Scientist: A tryptophan stands out at this site, with another a helical turn away and an alanine-rich stretch nearby. The target is flagellar FliJ from Salipiger marinus, and the binder is a 72-residue minibinder with two helices joined by a loop.

Target: MTGKTSDLGELRHITSLLRARALEDVRRERLEEDRLRAEQGEIDRMREAARSAAQAVSLQRLIGADTLWQGWLTSRRMEINRQMAMVRARQAHHLAVARLAFSRDEAVASLQSRERQARQSDAERQQAQKLEALLFLRRLQAVDQAETS

Starting binder: GDDDDDDEDEEEIENLEESIRALRKNLRDFRRRLRKLERDGRDEEGIRALEAYIRAVERELDRLERRLRRAR

A model of the two together, with the target as the first chain:
């Protein structure tokens, strides 16, 4: 024998928590991707600024310092690319988990709604039956009183 | 114009002024980036590389500014 409303309420609580956690994981990965894209843009801007400075000044006069700075920018850009690939791989997984969690939570919510509607329907039928019984008794009382002849 | 030397000097001055403006703009960006790297505190190699790069660019900016004064 399964508990009726209590079991669905407990199940809905679980599915809603799992949905919320899955959505938070997706949000967290999106924020990390945004951070990496912002850093990537800053690295690219710094590479362009260094290229512009090398055009304005002889490269031979900058070559040691420019080589060191360009080396760091290149290494950092490669590391950001690697981190971005990892974030994108995790996003696919987290999105799949989120879709499943959302679908399960919506299914439980639908079952809860159908159960509430069924109970309201049953309650309305019981009240109508009760009213019919009361009206029948009033008719019996009226008939009984009218038969005094 | 009247004198090819005057035209060449004016073009050199304009080229130096453009280069100086570009380097000053680039230095502001580099210094802002340096401050961000220092706040983050995570990459001492990047900080040292950028500091050395900024010093090199500042030296060349000073050289261009002296050259501009002589050309005028």
């Amino acid at each position: 024998m399964t508990g009726k409303t209590s079991d669905l309420g407990e199940l809905r609580h679980i599915t809603s928590l799992l949905r919320a956690r899955a959505l938070e994981d997706v949000r967290r990965e999106r924020l990390e991707e945004d951070r990496l894209r912002a850093e990537q843009g800053e690295i690219d801007r710094m590479r362009e600024a260094a290229r512009s400075a090398a055009q304005a000044v002889s490269l031979q006069r900058l070559i040691g310092a420019d080589t060191l700075w360009q080396g760091w920018l290149t290494s950092r850009r490669m590391e950001i690319n690697r981190q971005m690939a990892m974030v994108r791989a995790r996003q696919a997984h987290h999105l799949a988990v989120a879709r499943l969690a959302f679908s399960r939570d919506e299914a439980v919510a639908s079952l809860q709604s159908r159960e509430r509607q069924a109970r309201q329907s049953d309650a309305e039928r019981q009240q109508a039956q009760k009213l019919e019984a009361l009206l029948f008794l009033r008719r019996l009382q009226a008939v009984d009183q009218a038969e005094t002849s | 114009g009247d004198d090819d030397d005057d035209d060449e000097d004016e073009e050199e001055i304009e080229n130096l002024e453009e280069s100086i403006r570009a380097l000053r703009k680039n230095l502001r960006d580099f210094r802002r980036r340096l401050r961000k790297l220092e706040r983050d505190g995570r990459d001492e190699e990047g900080i040292r590389a950028l500091e050395a790069y900024i010093r090199a660019v500042e030296r060349e900016l000073d050289r261009l500014e002296r050259r501009l004064r002589r050309a005028r």

How do they meet?

Colleague: The binder's first helix follows the target from E42 to V57, while its second lies against the stretch from R61 to that tryptophan, W69. The binder's loop reaches the other tryptophan, W72. Every structure and binding effect here is a model's prediction, with no assay behind it.

Scientist: What does A22E/L37N/L50M do?

Colleague: It is predicted to weaken binding. In the parent sequence, L37 and L50 cover the target's W72 and W69, and A22 grazes its S52. The variant has no reliable modelled placement, so its new contacts are unknown and no single edit can be blamed.

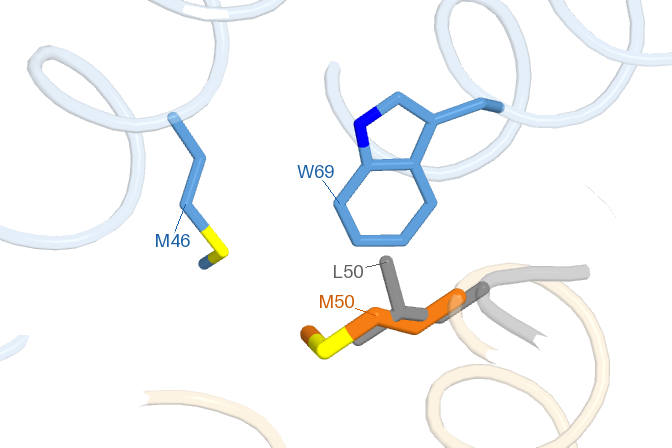
L50M near the target's M46 and W69, with the old side chain gray, the new one orange and target residues blue. Only one of the repeated predictions is pictured each time, with dashes for its possible hydrogen bonds; the discussion ignores those that don't recur across predictions.

Scientist: And A22I alone, in the first helix?

Colleague: That is predicted to strengthen binding, so it enters the parent sequence. Where alanine hardly reaches the target's S52, isoleucine rests against both S52 and A56. The larger nonpolar group probably fills space above these small residues.

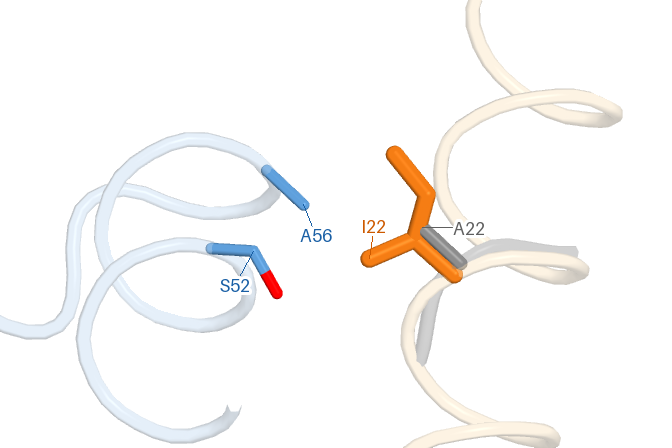
A22I beside the target's S52 and A56.

Scientist: What about L23Y next door?

Colleague: Predicted binding weakens sharply. The leucine fits against the target's A53, A56 and V57, whereas with tyrosine the complex cannot be placed with confidence. A long, rigid ring may suit this shallow nonpolar patch poorly.

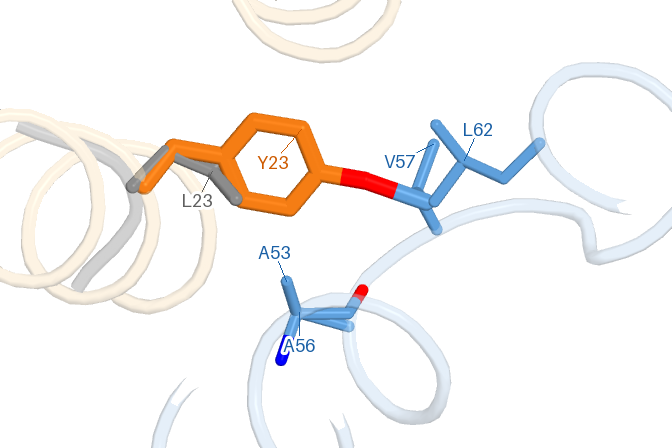
L23Y with the target's A53, A56 and V57.

Scientist: Further along that helix, how does D29E/F30Y fare?

Colleague: The pair is predicted to weaken binding. D29 brushes the target's M46, but glutamate finds no lasting partner. F30 covers the target's M46, A49 and A50; tyrosine keeps A49 and hydrogen-bonds to the A50 backbone, but leaves M46. Less cover on that methionine may be the cost.

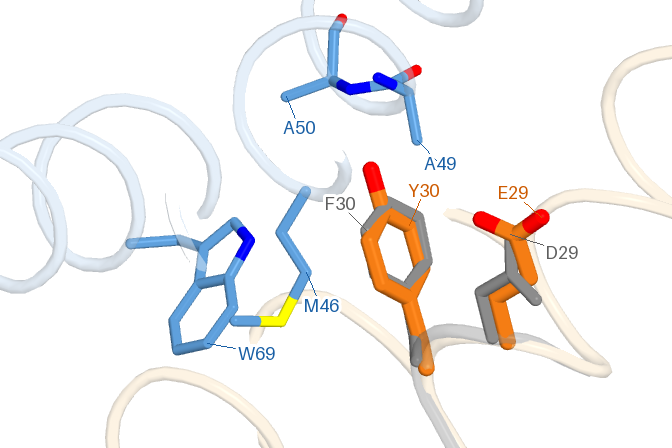
F30Y and D29E near the target's M46, A49 and A50.

Scientist: Suppose we take L23Q/L37Y/A52M?

Colleague: The model predicts weaker binding. Y37 adds the target's M46 to its W72 contact, and M52, on the second helix, reaches the target's L68. But Q23 keeps only A53 of the leucine's patch, and the binder's S19 and N26 lose hydrogen bonds. A polar group at 23 is a plausible culprit, though it is not isolated.

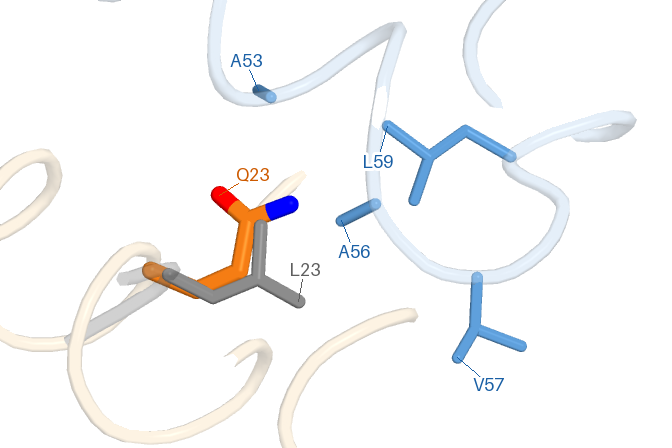
L23Q with the target's A53, A56 and V57.

Scientist: What happens with R33Q/L50A/A56K, spread over both helices?

Colleague: Binding is expected to weaken. Neutral Q33 touches the target's M46 and W69 but gives up the arginine's salt bridge to E42. The binder's A50 still meets W69, and its K56 gains a hydrogen bond to the target's R61 backbone. The lost charge pair may outweigh that gain.

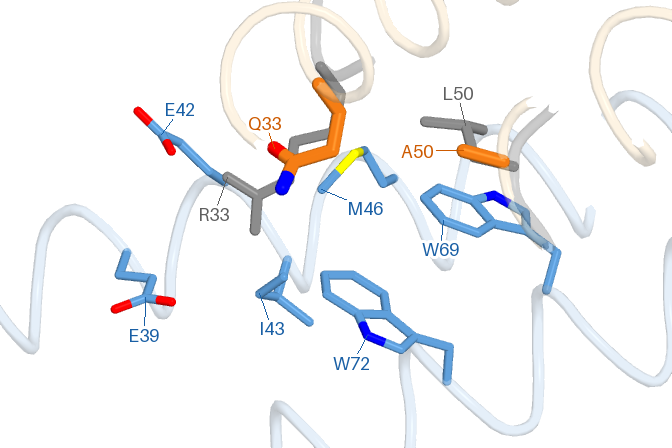
R33Q and L50A near the target's E42, M46 and W69.

Scientist: And D29L/A49I?

Colleague: Together they are predicted to strengthen binding greatly, and both join the parent sequence. L29 settles against the target's M46, which aspartate only skims. On the second helix, I49 meets the same L68 and W69 as alanine, with a larger side chain. Both probably bury more nonpolar surface, though their shares cannot be separated.

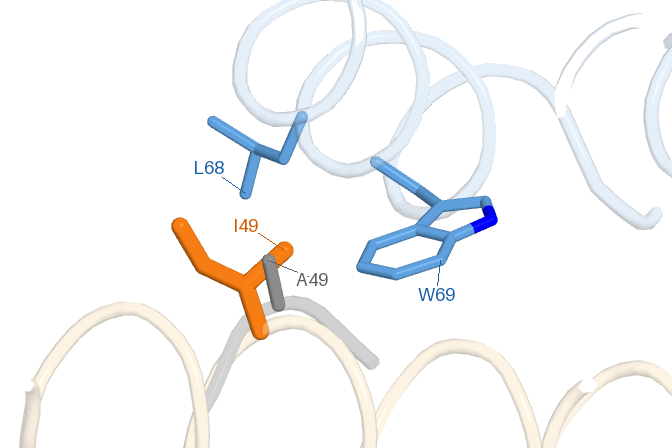
A49I against the target's L68 and W69.

Scientist: Where does I22H/D43V/E60W take us?

Colleague: To much weaker predicted binding. H22 draws away from the target's S52, and V43, in the loop, trades a hydrogen bond with W72 for nonpolar contact. E60, on the second helix, lies against the target's V57 and forms a salt bridge with R61 in this parent sequence. Tryptophan reaches V57 and L59 but abandons R61. Any of these losses could contribute.

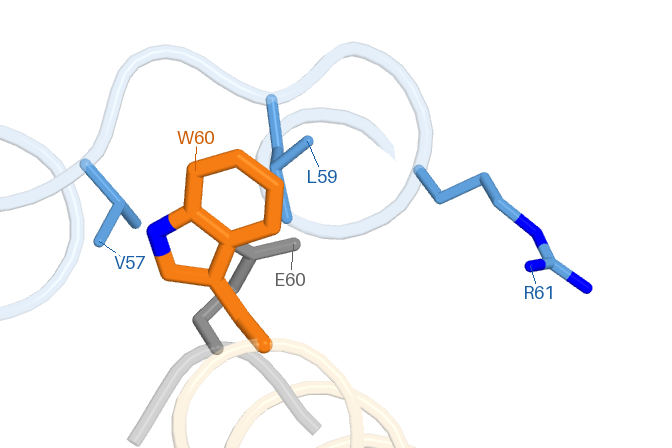
E60W with the target's V57, L59 and R61.

Scientist: How about E60Y by itself?

Colleague: This single edit is predicted to weaken binding severely. Tyrosine touches the target's A56 and V57 and hydrogen-bonds to the A56 backbone, but R61 loses its acidic partner, and the binder's I22 leaves S52. I infer that pairing with R61 is worth more than the ring's new contacts.

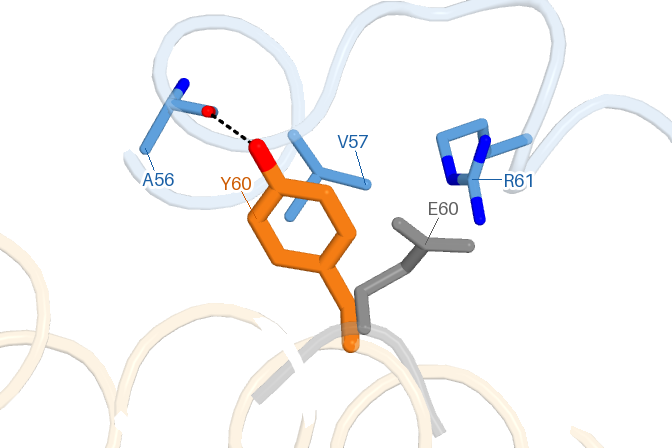
E60Y with the target's A56, V57 and R61.

Scientist: And combined, as L23R/E60Y?

Colleague: Predicted binding is weaker than for the parent sequence. Y60 keeps only the target's V57, arginine at 23 keeps only A53, and the binder's N26 loses its hydrogen bonds. The contacts do not explain why the drop is smaller than with E60Y alone.

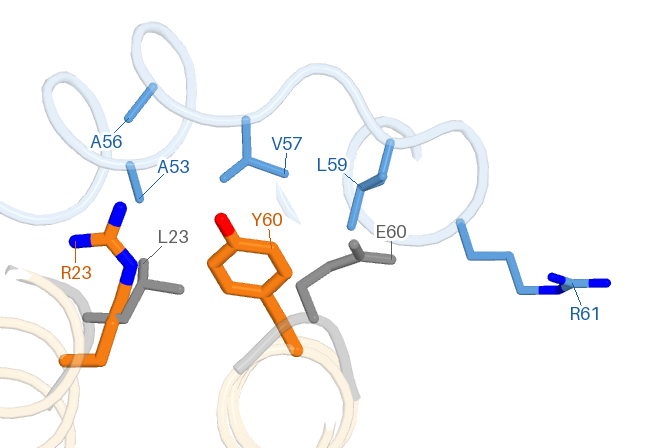
L23R and E60Y near the target's A53, V57 and R61.

Scientist: What does D3V/N26A/R63H change?

Colleague: It leaves predicted binding about the same, and the parent sequence stays. Position 3, near the binder's start, has no stable contact either way. A26 still touches the target's A49 but drops the hydrogen bonds to its backbone and to S52. H63 largely withdraws from the target's R61, ending a close approach of positive charges. The effects may be small, or may cancel.

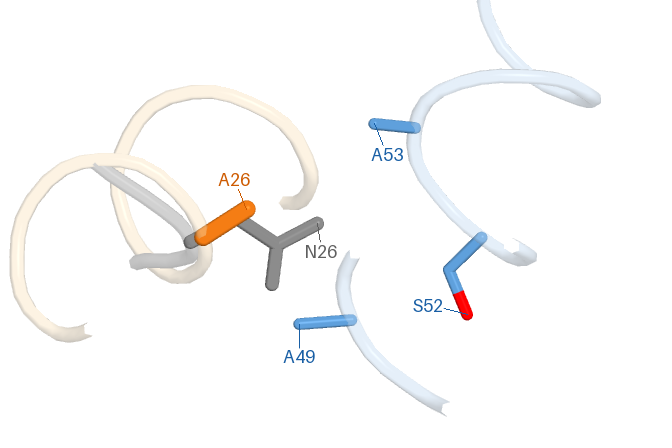
N26A beside the target's A49 and S52.

Scientist: What of I22M/G46S/I49V?

Colleague: That variant is predicted to weaken binding. M22 adds the target's A56 to the S52 contact, and the smaller V49 still meets L68 and W69. S46, on the second helix, hydrogen-bonds to the target's W72, but the binder's L37 and D43 lose their hold on that ring. Disturbance there, or less bulk at 49, could be responsible.

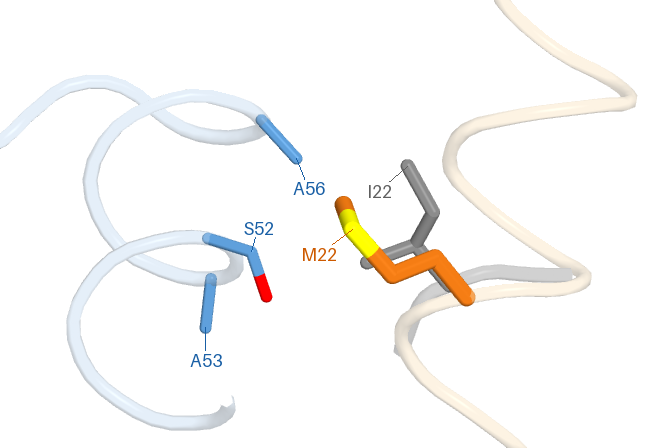
I22M beside the target's S52 and A56.

Scientist: And L29D/I49N?

Colleague: A large weakening of binding is predicted. Aspartate only skims the target's M46. N49 hydrogen-bonds to the L68 backbone but loses W69, and the binder's R33 loses a salt bridge to E39. This supports the idea that these positions favor nonpolar side chains, at least as a pair.

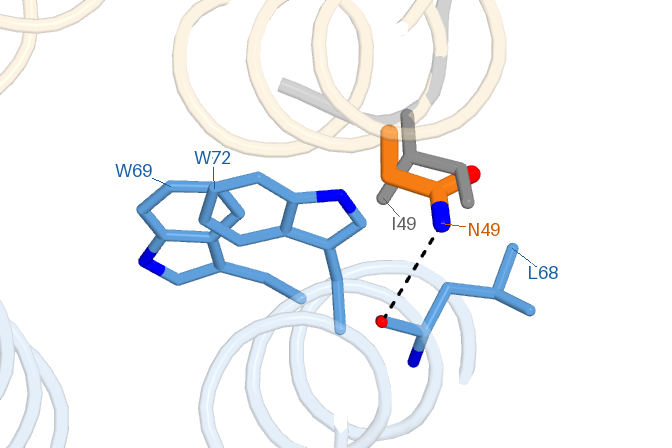
I49N with the target's L68 and W69.

Scientist: How does F30W/R33I/E60M come out?

Colleague: Binding weakens greatly in the prediction. W30 touches the same target residues as phenylalanine: M46, A49, A50 and W69. I33 keeps M46 and M60 keeps V57, but their salt bridges to the target's E39, E42 and R61 disappear. Nonpolar contact seems a poor substitute for those charge pairs.

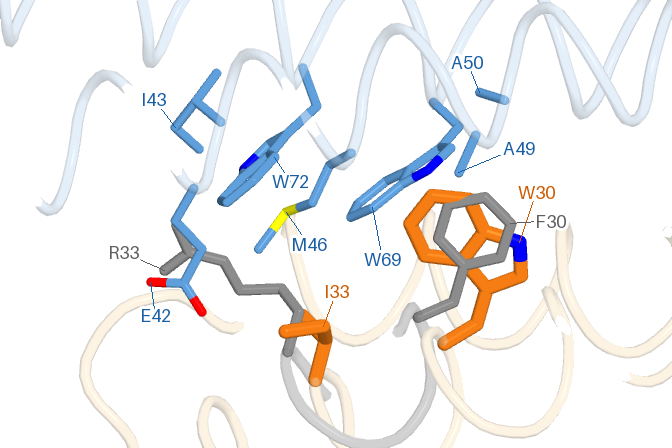
F30W and R33I near the target's E42, M46 and W69.

Scientist: What about S19N/F30Q/L50A?

Colleague: These edits are predicted to strengthen binding, and all are carried forward. On the first helix, S19 just grazes the target's A56, whereas N19 rests against it and hydrogen-bonds to its backbone. Q30 leaves the target's A49 and A50 but stays against M46 and W69, hydrogen-bonding to the M46 backbone and to W69. The binder's A50 keeps W69, and its R33 now reaches that ring too. Well-placed amides may explain the gain, but no edit is isolated, and L50A also appears in a variant with weaker predicted binding.

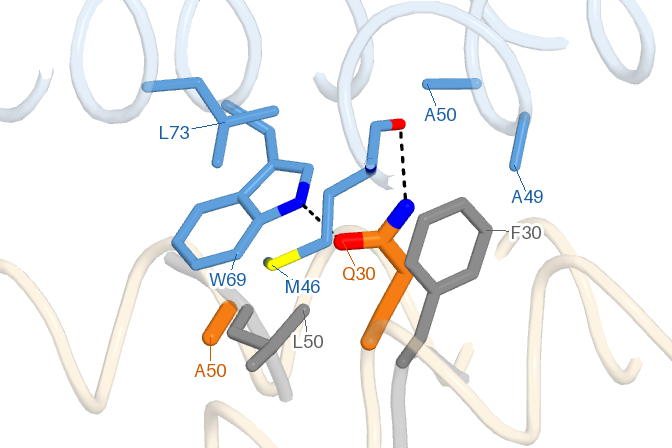
F30Q and L50A near the target's M46 and W69.

Scientist: And G46W/E60W, both on the second helix?

Colleague: They are predicted to weaken binding substantially. Glycine only brushes the target's tryptophans; W46 lies against W72, but the binder's D43 loses its hydrogen bond there. W60 contacts the target's R61 and L62 and hydrogen-bonds to the R61 backbone, yet cannot form the salt bridge. That loss accompanies every replacement of E60.

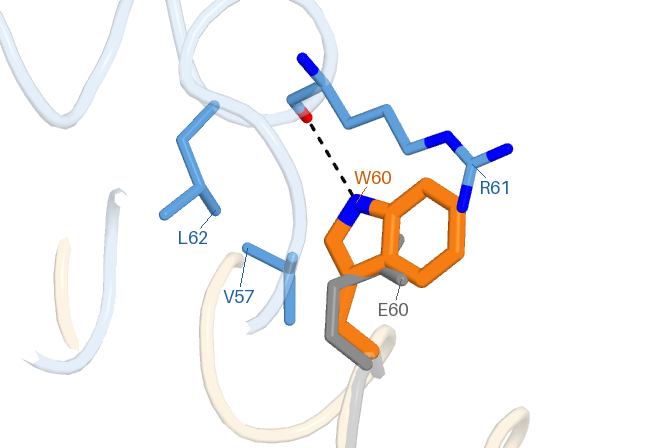
E60W with the target's V57, R61 and L62.

Scientist: Which design is best overall?

Colleague: The one carrying S19N/A22I/D29L/F30Q/A49I/L50A. Its modelled interface is confident, and it is predicted to bind much more strongly than the start.

Final binder: GDDDDDDEDEEEIENLEENIRILRKNLRLQRRRLRKLERDGRDEEGIRIAEAYIRAVERELDRLERRLRRAR

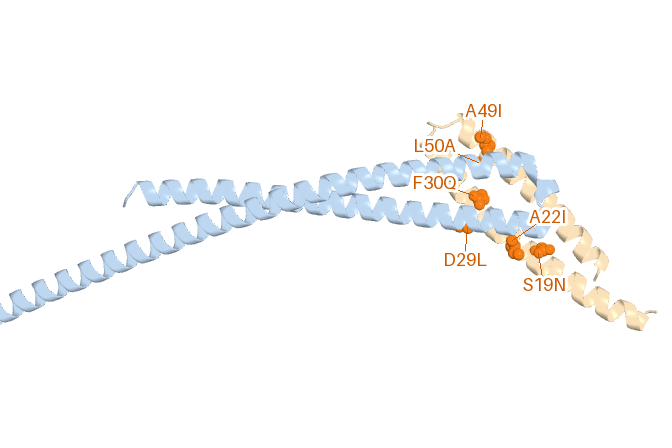
The final complex, with the target pale blue, the binder pale orange and side chains that differ from the start as orange spheres.

Scientist: So what does this target want from a binder?

Colleague: The predictions favor aliphatic side chains over its small and nonpolar residues: the binder's I22 on S52 and A56, L23 on A53 and V57, L29 on M46, and I49 on L68 and W69. The binder's L37 and D43 hold the target's W72, while Y53 lies against A65, D66 and W69. Amides at binder positions 19 and 30 are favored as a set with alanine at 50.

Charges should be complementary, with the binder's R33 and K36 facing the target's acidic patch around E42, and its E60 facing R61. The predictions argue most directly against tyrosine at 23 or 60. Combined edits also caution against neutral residues at 33 and 60, and polar ones at 23, 29 and 49. Extra bulk or a new hydrogen bond is not favored when it costs a salt bridge.